Designing a nanobody against a PadR domain

A protein surface that mixes acidic, basic and aromatic side chains poses an awkward chemical problem. A binder must pay for stripping water from the charged groups by giving them new partners, while also fitting closely against the rings and hydrocarbon between them. Here such a surface, built from helices, strands and loops, belonged to a PadR N-terminal domain-containing transcription regulator from Lactobacillaceae, and the binder was a nanobody.

Target sequence: MAIQMSSELLDGCVLAVLDQEDYYGYALTQRIQATISVSESTLYPVLRRLKNNQFVTTYDQPYQGRNRRYYQITAQGRDELTRIRQDWVIFQANIDALLKER

Starting nanobody sequence: QVQLVESGGGLVQAGGTLKLSCAASGSISKFHMMAWYRQAPGKQRELVASIRSDGYAYYADSVKGRFTISKDNAENTLYLRMNSLKPEDTAVYYCKARYTPGPDAPAYWGQGTQVTVSS

Here is the predicted structure of the unmutated complex.
């Protein structure tokens, strides 16, 4: 990828997915990878950071005889997502002003 | 085995208001999530709004500010209040419920109720 994805944008992508629904780790990884090109080695630190900052929490729930660990966005995580979305709007507009012709 | 039955659809002029109901045959307090989806002719079914067991509500951008999802655990009923209706809101609206989280969890669906918004 010629243009690097910032950690802040990756945080926002994960939070945006979790804003719609709780995901267990494998399903979350697949959902993100369906949209953007990132590795599992890039995503696991993102999940750890989001949990450490209390933007997500986890809980265990059985599925087909096995426990799955689900990630759930917190109220703090929703506030962070809002901030990231606002910053993205400004960032995108600034970049477009320089990159877009006319 | 839970049955979901939608009602409250109909024909309404643009700018109008409708309130959809989804009656469940059992307790809704145990569902992890309930939701309203819609399907317009020739389009795929899309999420309109959802409400989690903790009360957190999600809205699609196209309906945010106009629609309100709510539930009444005592009446085992999910609601969708639709204000400022537009012709683009015309669709069959479906109720969905799930006991467990995750995109692959099994779900219960209602039969749907038609909403038609005329200009």
């Amino acid at each position: 990828m010629a243009i690097q994805m910032s950690s802040e944008l990756l945080d926002g992508c994960v939070l945006a997915v979790l804003d719609q629904e709780d995901y267990y780790g494998y399903a979350l990884t697949q959902r993100i990878q369906a949209t953007i090109s990132v590795s599992e080695s890039t995503l696991y630190p993102v999940l750890r950071r989001l949990k450490n900052n209390q933007f997500v929490t986890t809980y265990d729930q059985p599925y087909q005889g096995r426990n799955r660990r689900y990630y759930q966005i917190t109220a703090q995580g929703r506030d962070e997502l809002t901030r990231i979305r606002q910053d993205w709007v400004i960032f995108q507009a600034n970049i477009d002003a320089l990159l877009k012709e006319r | 085995q839970v049955q979901l039955v939608e009602s409250g659809g109909g024909l309404v002029q643009a700018g109008g208001t409708l309130k959809l109901s989804c009656a469940a045959s059992g307790s809704i307090s145990k569902f992890h999530m309930m939701a309203w989806y819609r399907q317009a002719p020739g389009k795929q079914r899309e999420l309109v709004a959802s409400i989690r067991s903790d009360g957190y509500a999600y809205y699609a951008d196209s309906v945010k500010g106009r629609f309100t999802i709510s539930k009444d655990n005592a009446e085992n009923t999910l609601y969708l209040r639709m204000n400022s209706l537009k012709p683009e809101d015309t669709a069959v609206y479906y109720c969905k419920a799930r006991y467990t989280p995750g995109p692959d969890a099994p779900a219960y669906w209602g039969q749907g109720t038609q909403v038609t918004v005329s200009s």

All structures and outcomes here were computed, and none was checked by experiment. Residues were numbered sequentially along each chain, without an antibody numbering scheme. Every replacement was made in the nanobody, and each mutant was compared with the parent, meaning the best design up to that point. The starting nanobody could not be placed on the target with confidence.

Mutant 1. Replacing A57->I in CDR2 left predicted binding unchanged. A methyl group became a larger, branched hydrocarbon, but the nanobody had no reliable position on the target with either residue. The starting sequence remained the parent.

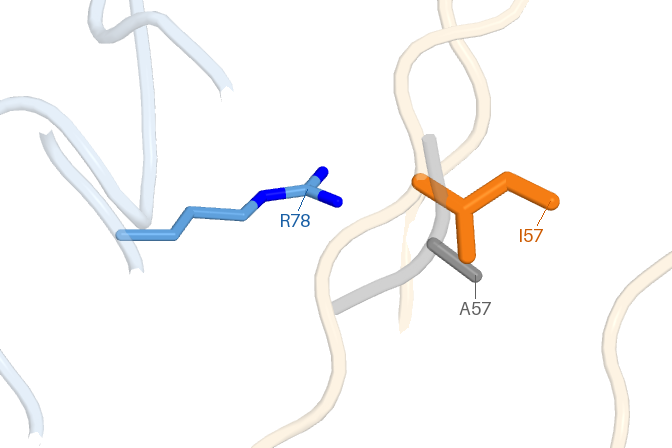
A57->I is shown near target R78, with the old side chain gray, the new one orange and the target's residues blue. Each close-up shows one of several predicted models, with close polar atoms joined by dashes; a bond that most other predictions lack is treated as absent in the text.

Mutant 2. The CDR1 replacement K30->S was predicted to be harmless. It exchanged a long, positively charged side chain for a short hydroxyl-bearing one. The docking stayed uncertain, and with nothing gained the replacement was not kept.

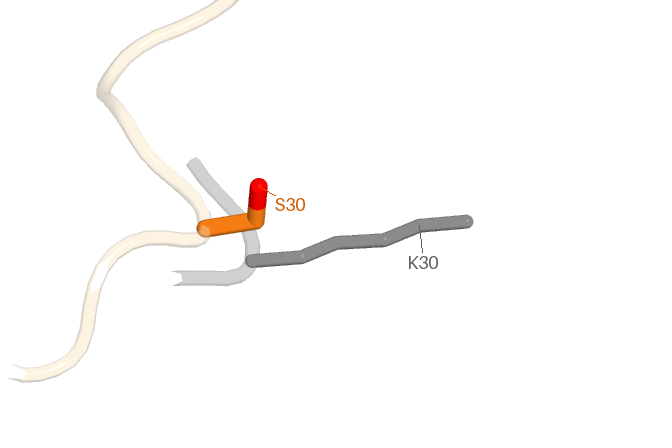
K30->S is shown with no target residue close enough to be drawn.

Mutant 3. R98->E, in CDR3, was predicted to weaken binding. The charge at this position went from positive to negative, which could have made the loop less compatible with acidic parts of the target. Neither version had a dependable pose in which to check that inference, and R98 stayed.

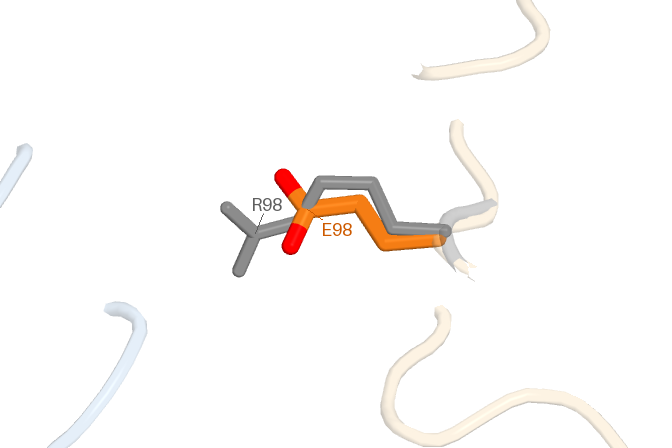
R98->E is shown with the old binder laid onto the new pose and no target residue near enough to draw.

Mutant 4. The CDR3 pair P103->K and D104->M came out behind in the prediction. Together they removed a ring that restrained the backbone, added a positive charge and took away a negative one. No trustworthy contacts showed which change mattered, and both were discarded.

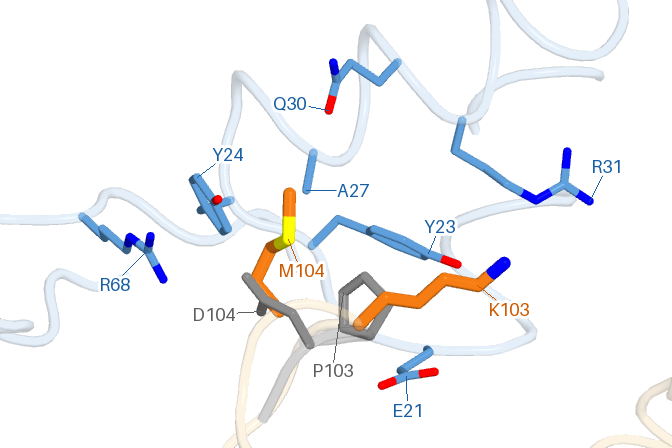
P103->K and D104->M are shown with target residues including E21, Y23, Y24, A27 and R68.

Mutant 5. With H32->Y in CDR1, predicted binding was about the same. Whereas the histidine version lacked a settled pose, the tyrosine lay against target D22 and hydrogen-bonded to both its side chain and its backbone. A phenolic hydroxyl is a natural partner for a carboxylate, yet these plausible contacts brought no overall advantage, and the parent retained H32.

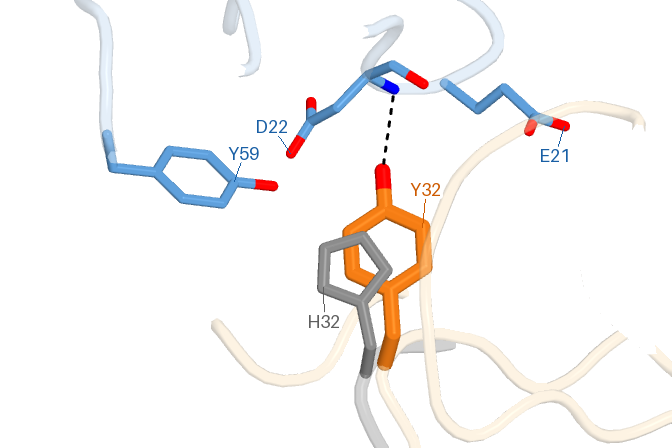
H32->Y is shown with target E21, D22 and Y59.

Mutant 6. Combining R52->H in CDR2 with P101->I in CDR3 reduced predicted binding. Histidine is shorter than arginine and mostly uncharged, while isoleucine lacks proline's hold on the backbone. Either difference might have been costly, but the placement was too uncertain to tell, and the pair was dropped.

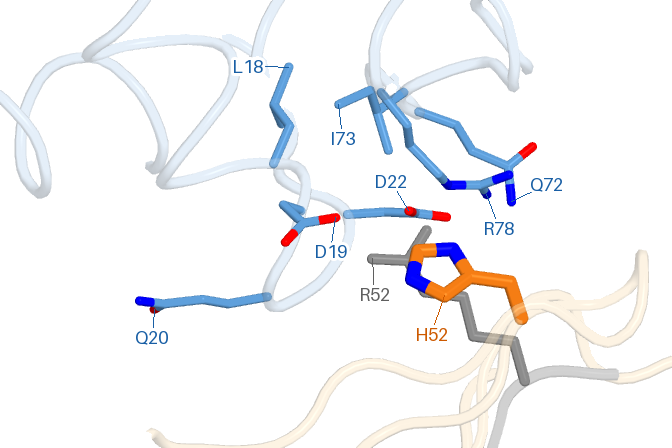
R52->H is shown with target residues including L18, D19, D22 and R78.

Mutant 7. H32->F in CDR1, together with P106->L in CDR3, was predicted to be harmful. Phenylalanine offered a ring without the hydrogen-bonding groups of histidine or tyrosine, and the defined contact with target D22 seen for Y32 did not appear. The lost proline could equally have been responsible, and neither replacement was retained.

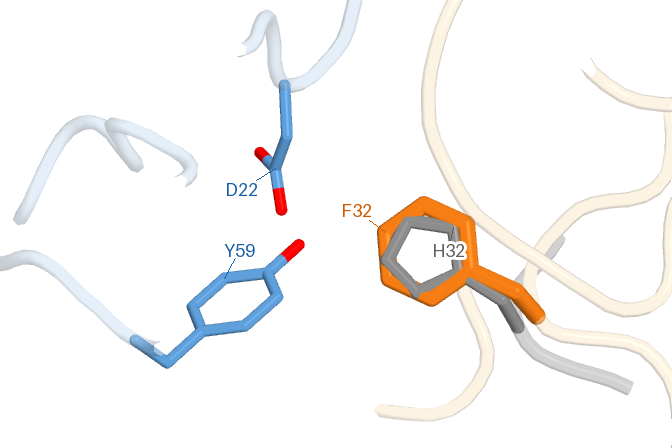
H32->F is shown with target D22 and Y59.

Mutant 8. S50->L in CDR2 and G102->V in CDR3 were predicted to impair binding. Both put hydrophobic bulk where a small residue had been, and valine also disfavors backbone angles that glycine adopts easily. Crowding or loop strain was conceivable, though no reliable complex supported either explanation. The parent stood.

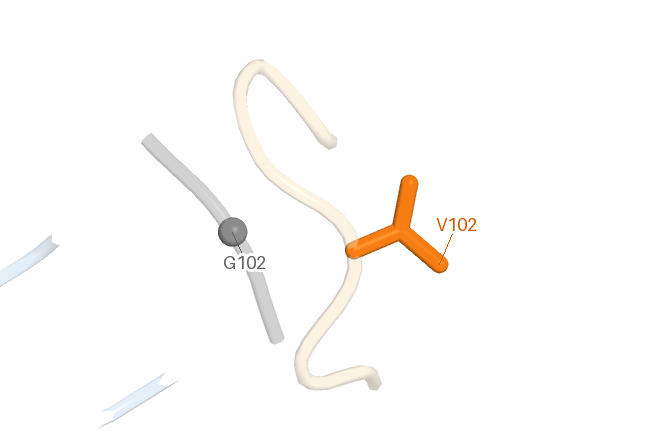
G102->V is shown with the old binder laid onto the new pose and no target residue within drawing range.

Mutant 9. Predicted binding fell when Y56->Q in CDR2 was paired with R98->Y in CDR3. The first loop lost an aromatic ring, and the second gained one at the cost of a positive charge. As in mutant 3, losing that charge accompanied a poorer prediction, but the second replacement and the unresolved docking prevented a firm attribution. Both were rejected.

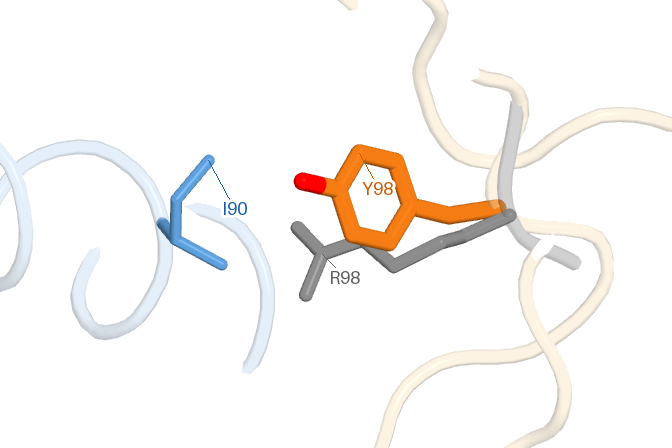
R98->Y is shown near target I90, with the old binder laid onto the new pose.

Mutant 10. R52->K in CDR2 with P101->I in CDR3 was predicted to weaken binding. Unlike the histidine of mutant 6, lysine preserved the positive charge, though not arginine's flat array of hydrogen-bond donors. Charge at position 52 was therefore not enough to rescue a mutant carrying I101. The pose remained doubtful, and the pair was set aside.

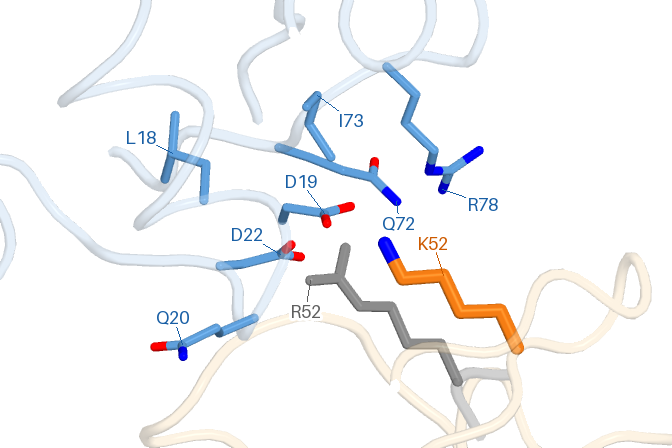
R52->K is shown with target residues including L18, D19, D22 and R78.

Mutant 11. Two CDR2 replacements, R52->W and Y56->A, came out behind the parent in the prediction. A bulky ring took the place of a flexible cation, while a nearby ring was cut back to a methyl group. This redistribution of bulk yielded no credible binding mode to explain the result, and it was not kept.

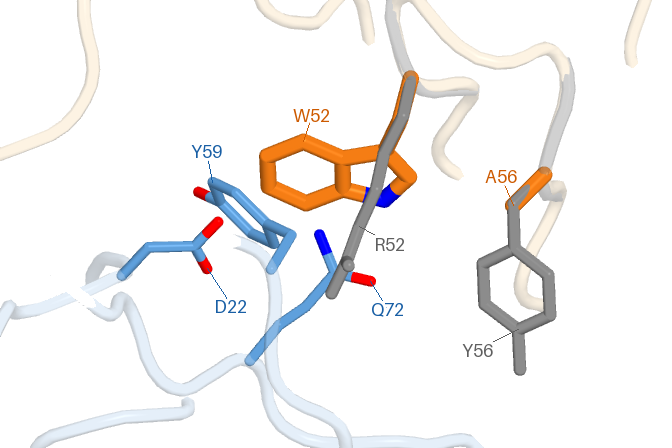
R52->W and Y56->A are shown with target D22, Y59 and Q72, the old binder being laid onto the new pose.

Mutant 12. Y56->D in CDR2 and P103->L in CDR3 together reduced predicted binding. A broad aromatic face became a small carboxylate, which is costly to bury, and CDR3 lost a proline. Without dependable contacts the two effects could not be separated, and the parent kept both of its residues.

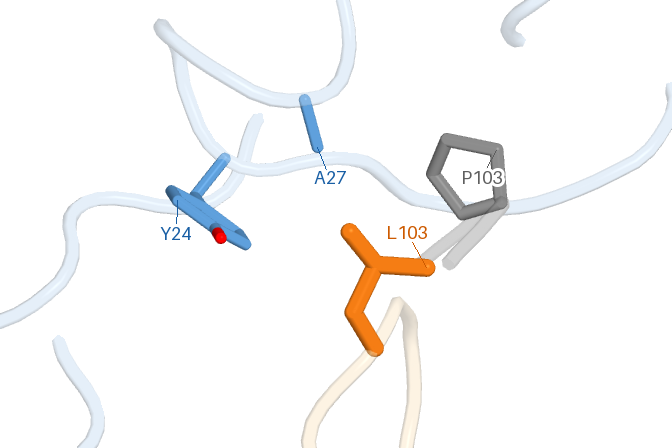
P103->L is shown with target Y24 and A27, the old binder being laid onto the new pose.

Mutant 13. The combination of R52->Y in CDR2 and T100->H in CDR3 was predicted to be harmful. Each position received an aromatic ring capable of hydrogen bonding, and position 52 lost its charge. The nanobody still found no well-defined seat on the target, so the cause stayed open and the mutant was discarded.

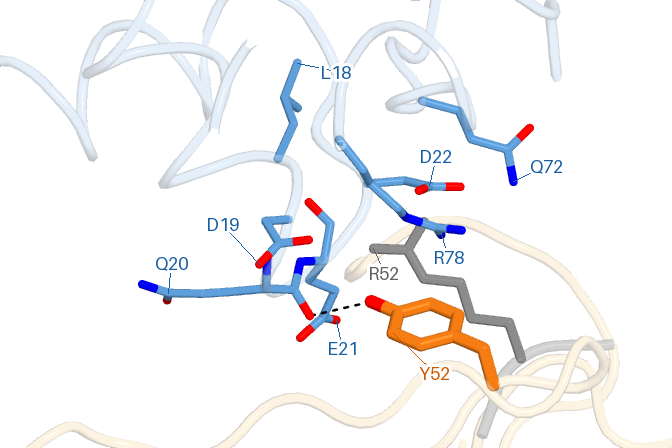
R52->Y is shown with target residues including D19, E21, D22 and R78.

Mutant 14. R52->S in CDR2 and T100->S in CDR3 were predicted to impair binding. Both side chains shrank, arginine drastically and threonine by one methyl group, and the docking again was unresolved. Small, aromatic and cationic substitutes for R52 had now all fared poorly, which hinted that arginine was useful, although each had come with a second replacement. The starting sequence remained the parent.

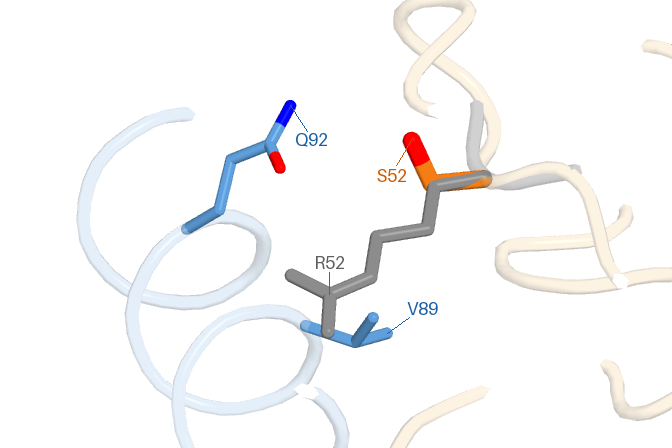
R52->S is shown with target V89 and Q92, the old binder being laid onto the new pose.

Mutant 15. Y56->P in CDR2 with T100->L in CDR3 improved predicted binding. Where the parent had no reliable orientation, this mutant settled onto the target. P56 rested against target R78, in a helix, and hydrogen-bonded to it through the backbone, while L100 lay against target Q61 and Y63 in a strand. Leucine presents more hydrocarbon than threonine and plausibly suited the face of that tyrosine ring, but the credit could not be divided between the two replacements. The double mutant became the parent.

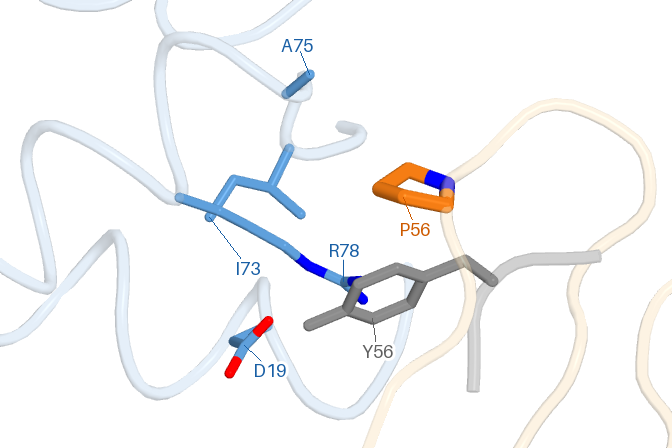
Y56->P is shown with target D19, I73, A75 and R78.

Mutant 16. R52->Q in CDR2 and P101->M in CDR3 greatly reduced predicted binding. In the parent, R52 formed a salt bridge with target D22 and hydrogen-bonded to the backbone of target L18 and D19, despite lying near the like charge of target R78. P101 nestled against target Y59, Q61 and Y70. The mutant lost its defined pose altogether. Neutral glutamine could not supply the salt bridge, and flexible methionine may have fitted the tyrosines less well than a compact ring, so two anchors had probably been disturbed at once. Both replacements were rejected.

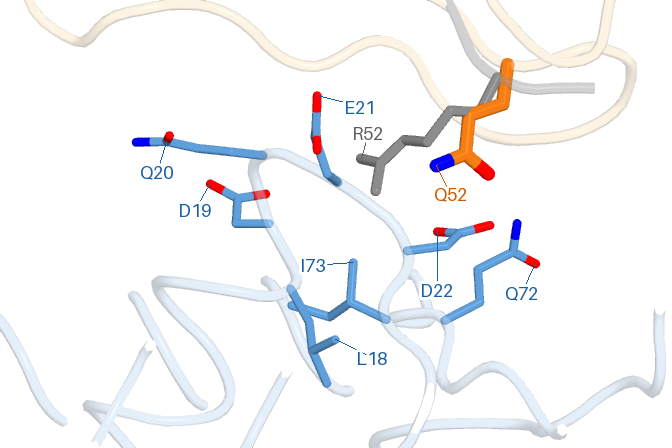
R52->Q is shown with target residues including L18, D19 and D22, the mutant being laid onto the earlier design's pose.

Mutant 17. The conservative CDR3 replacement R98->K was predicted to strengthen binding. Arginine had formed a salt bridge with target E21, and lysine preserved it, while nanobody P103 gained a contact with target A27. The smaller cationic group may have let the loop settle differently. An acidic partner here was also consistent with the poorer predictions for glutamate and tyrosine in mutants 3 and 9. K98 was carried forward in the new parent.

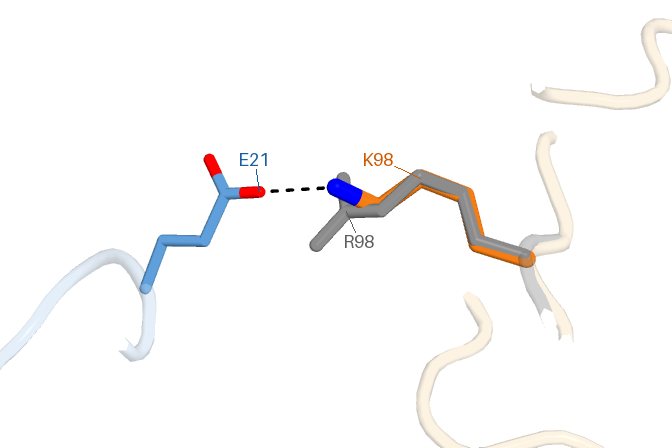
R98->K is shown with target E21.

Mutant 18. A57->I in CDR2, now made in this parent, was predicted to weaken binding. The backbone of A57 had hydrogen-bonded to target R78, whereas I57 made no consistent contact with the target. The backbone bond from P56 to R78 also vanished, as did the bonds from R52 to the backbone of target L18 and D19. The branched side chain had probably displaced CDR2. The same replacement had been neutral in mutant 1, perhaps because there was then no established fit to disturb. Alanine was retained.

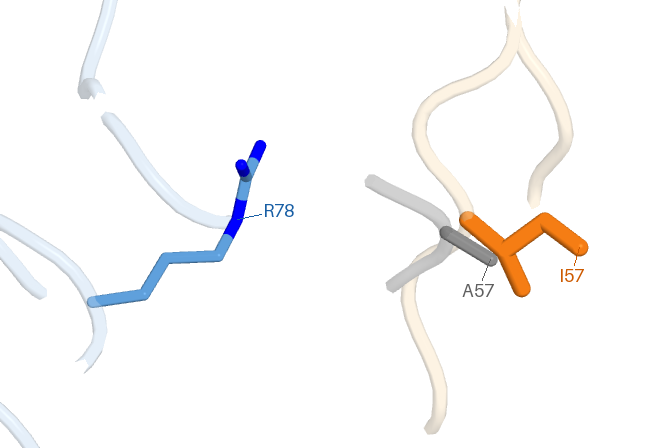
A57->I is shown with target R78.

Mutant 19. The CDR2 replacements D54->N and P56->Y came out far ahead in the prediction. N54 kept the hydrogen bond to target Q72 that aspartate had made, but without a negative charge. Proline had touched only target R78, whereas tyrosine lay against target D19, I73 and R78 and hydrogen-bonded to D19 and R78. Nanobody R52 also gained contact with target E21 and no longer sat close to the positive charge of R78. The broad ring and hydroxyl plausibly suited this mixed patch, and a neutral residue 54 may have been better tolerated near the acidic loop, but neither replacement was tested alone. Since Y56 restored the starting residue, proline was evidently not required for a defined pose. Both replacements were kept.

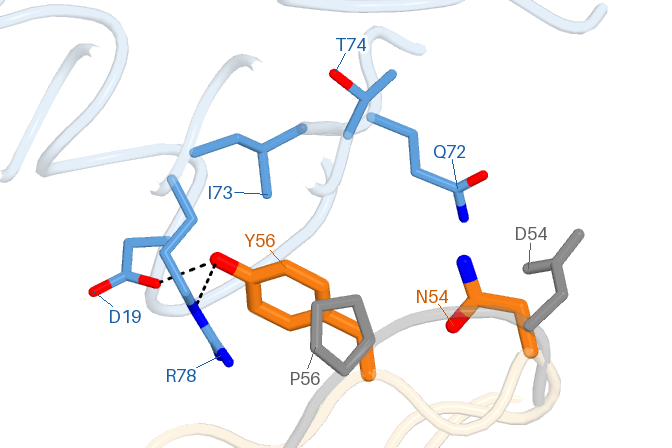
D54->N and P56->Y are shown with target D19, Q72, I73, T74 and R78.

Mutant 19 was the best design overall. It differed from the start by D54->N, R98->K and T100->L, and its predicted binding was far better, although the modelled interface reached only moderate confidence.

Final nanobody sequence: QVQLVESGGGLVQAGGTLKLSCAASGSISKFHMMAWYRQAPGKQRELVASIRSNGYAYYADSVKGRFTISKDNAENTLYLRMNSLKPEDTAVYYCKAKYLPGPDAPAYWGQGTQVTVSS

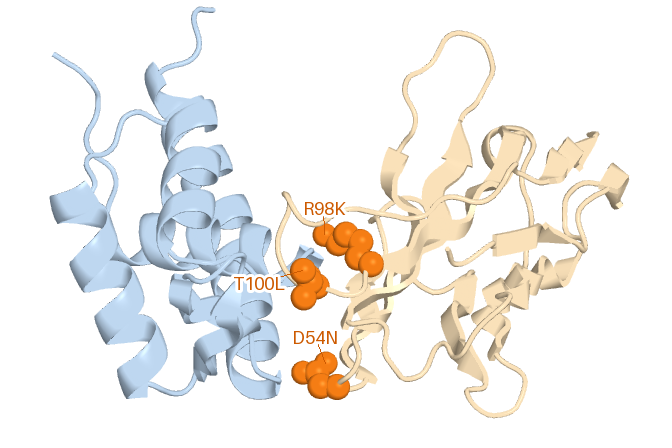
The final complex is shown with the target pale blue, the binder pale orange and the side chains that differ from the start as orange spheres.

The predictions favored a binder that met the target's acidic loop with positive charges and hydrogen-bond donors. Nanobody K98 paired with target E21, and R52 paired with target D22 while bonding to the backbone of L18 and D19. Nanobody H32 and the backbone of G102 also bonded to D22. The opposite pairing appeared at nanobody D104, which formed a salt bridge with target R68 and a hydrogen bond with Y24.

Around these charges, the favored CDR2 offered tyrosines at 56 and 58 to the helical patch of target D19, Q20 and R78, a neutral amide at 54 to target Q72, and a small alanine at 57 whose backbone could reach R78. The favored CDR3 offered nonpolar surfaces: L100 to target Y63, P101 to target Y59, Q61 and Y70, and P103 to target Y23 and A27. Nanobody framework residue K64 remained near the like charge of target R85, an untested possible weakness.

The predictions argued most directly against a negative charge at 98 and against branched bulk at 57 once CDR2 was seated. They also discouraged replacing R52, G102 or the CDR3 prolines, though that evidence came entirely from double mutants.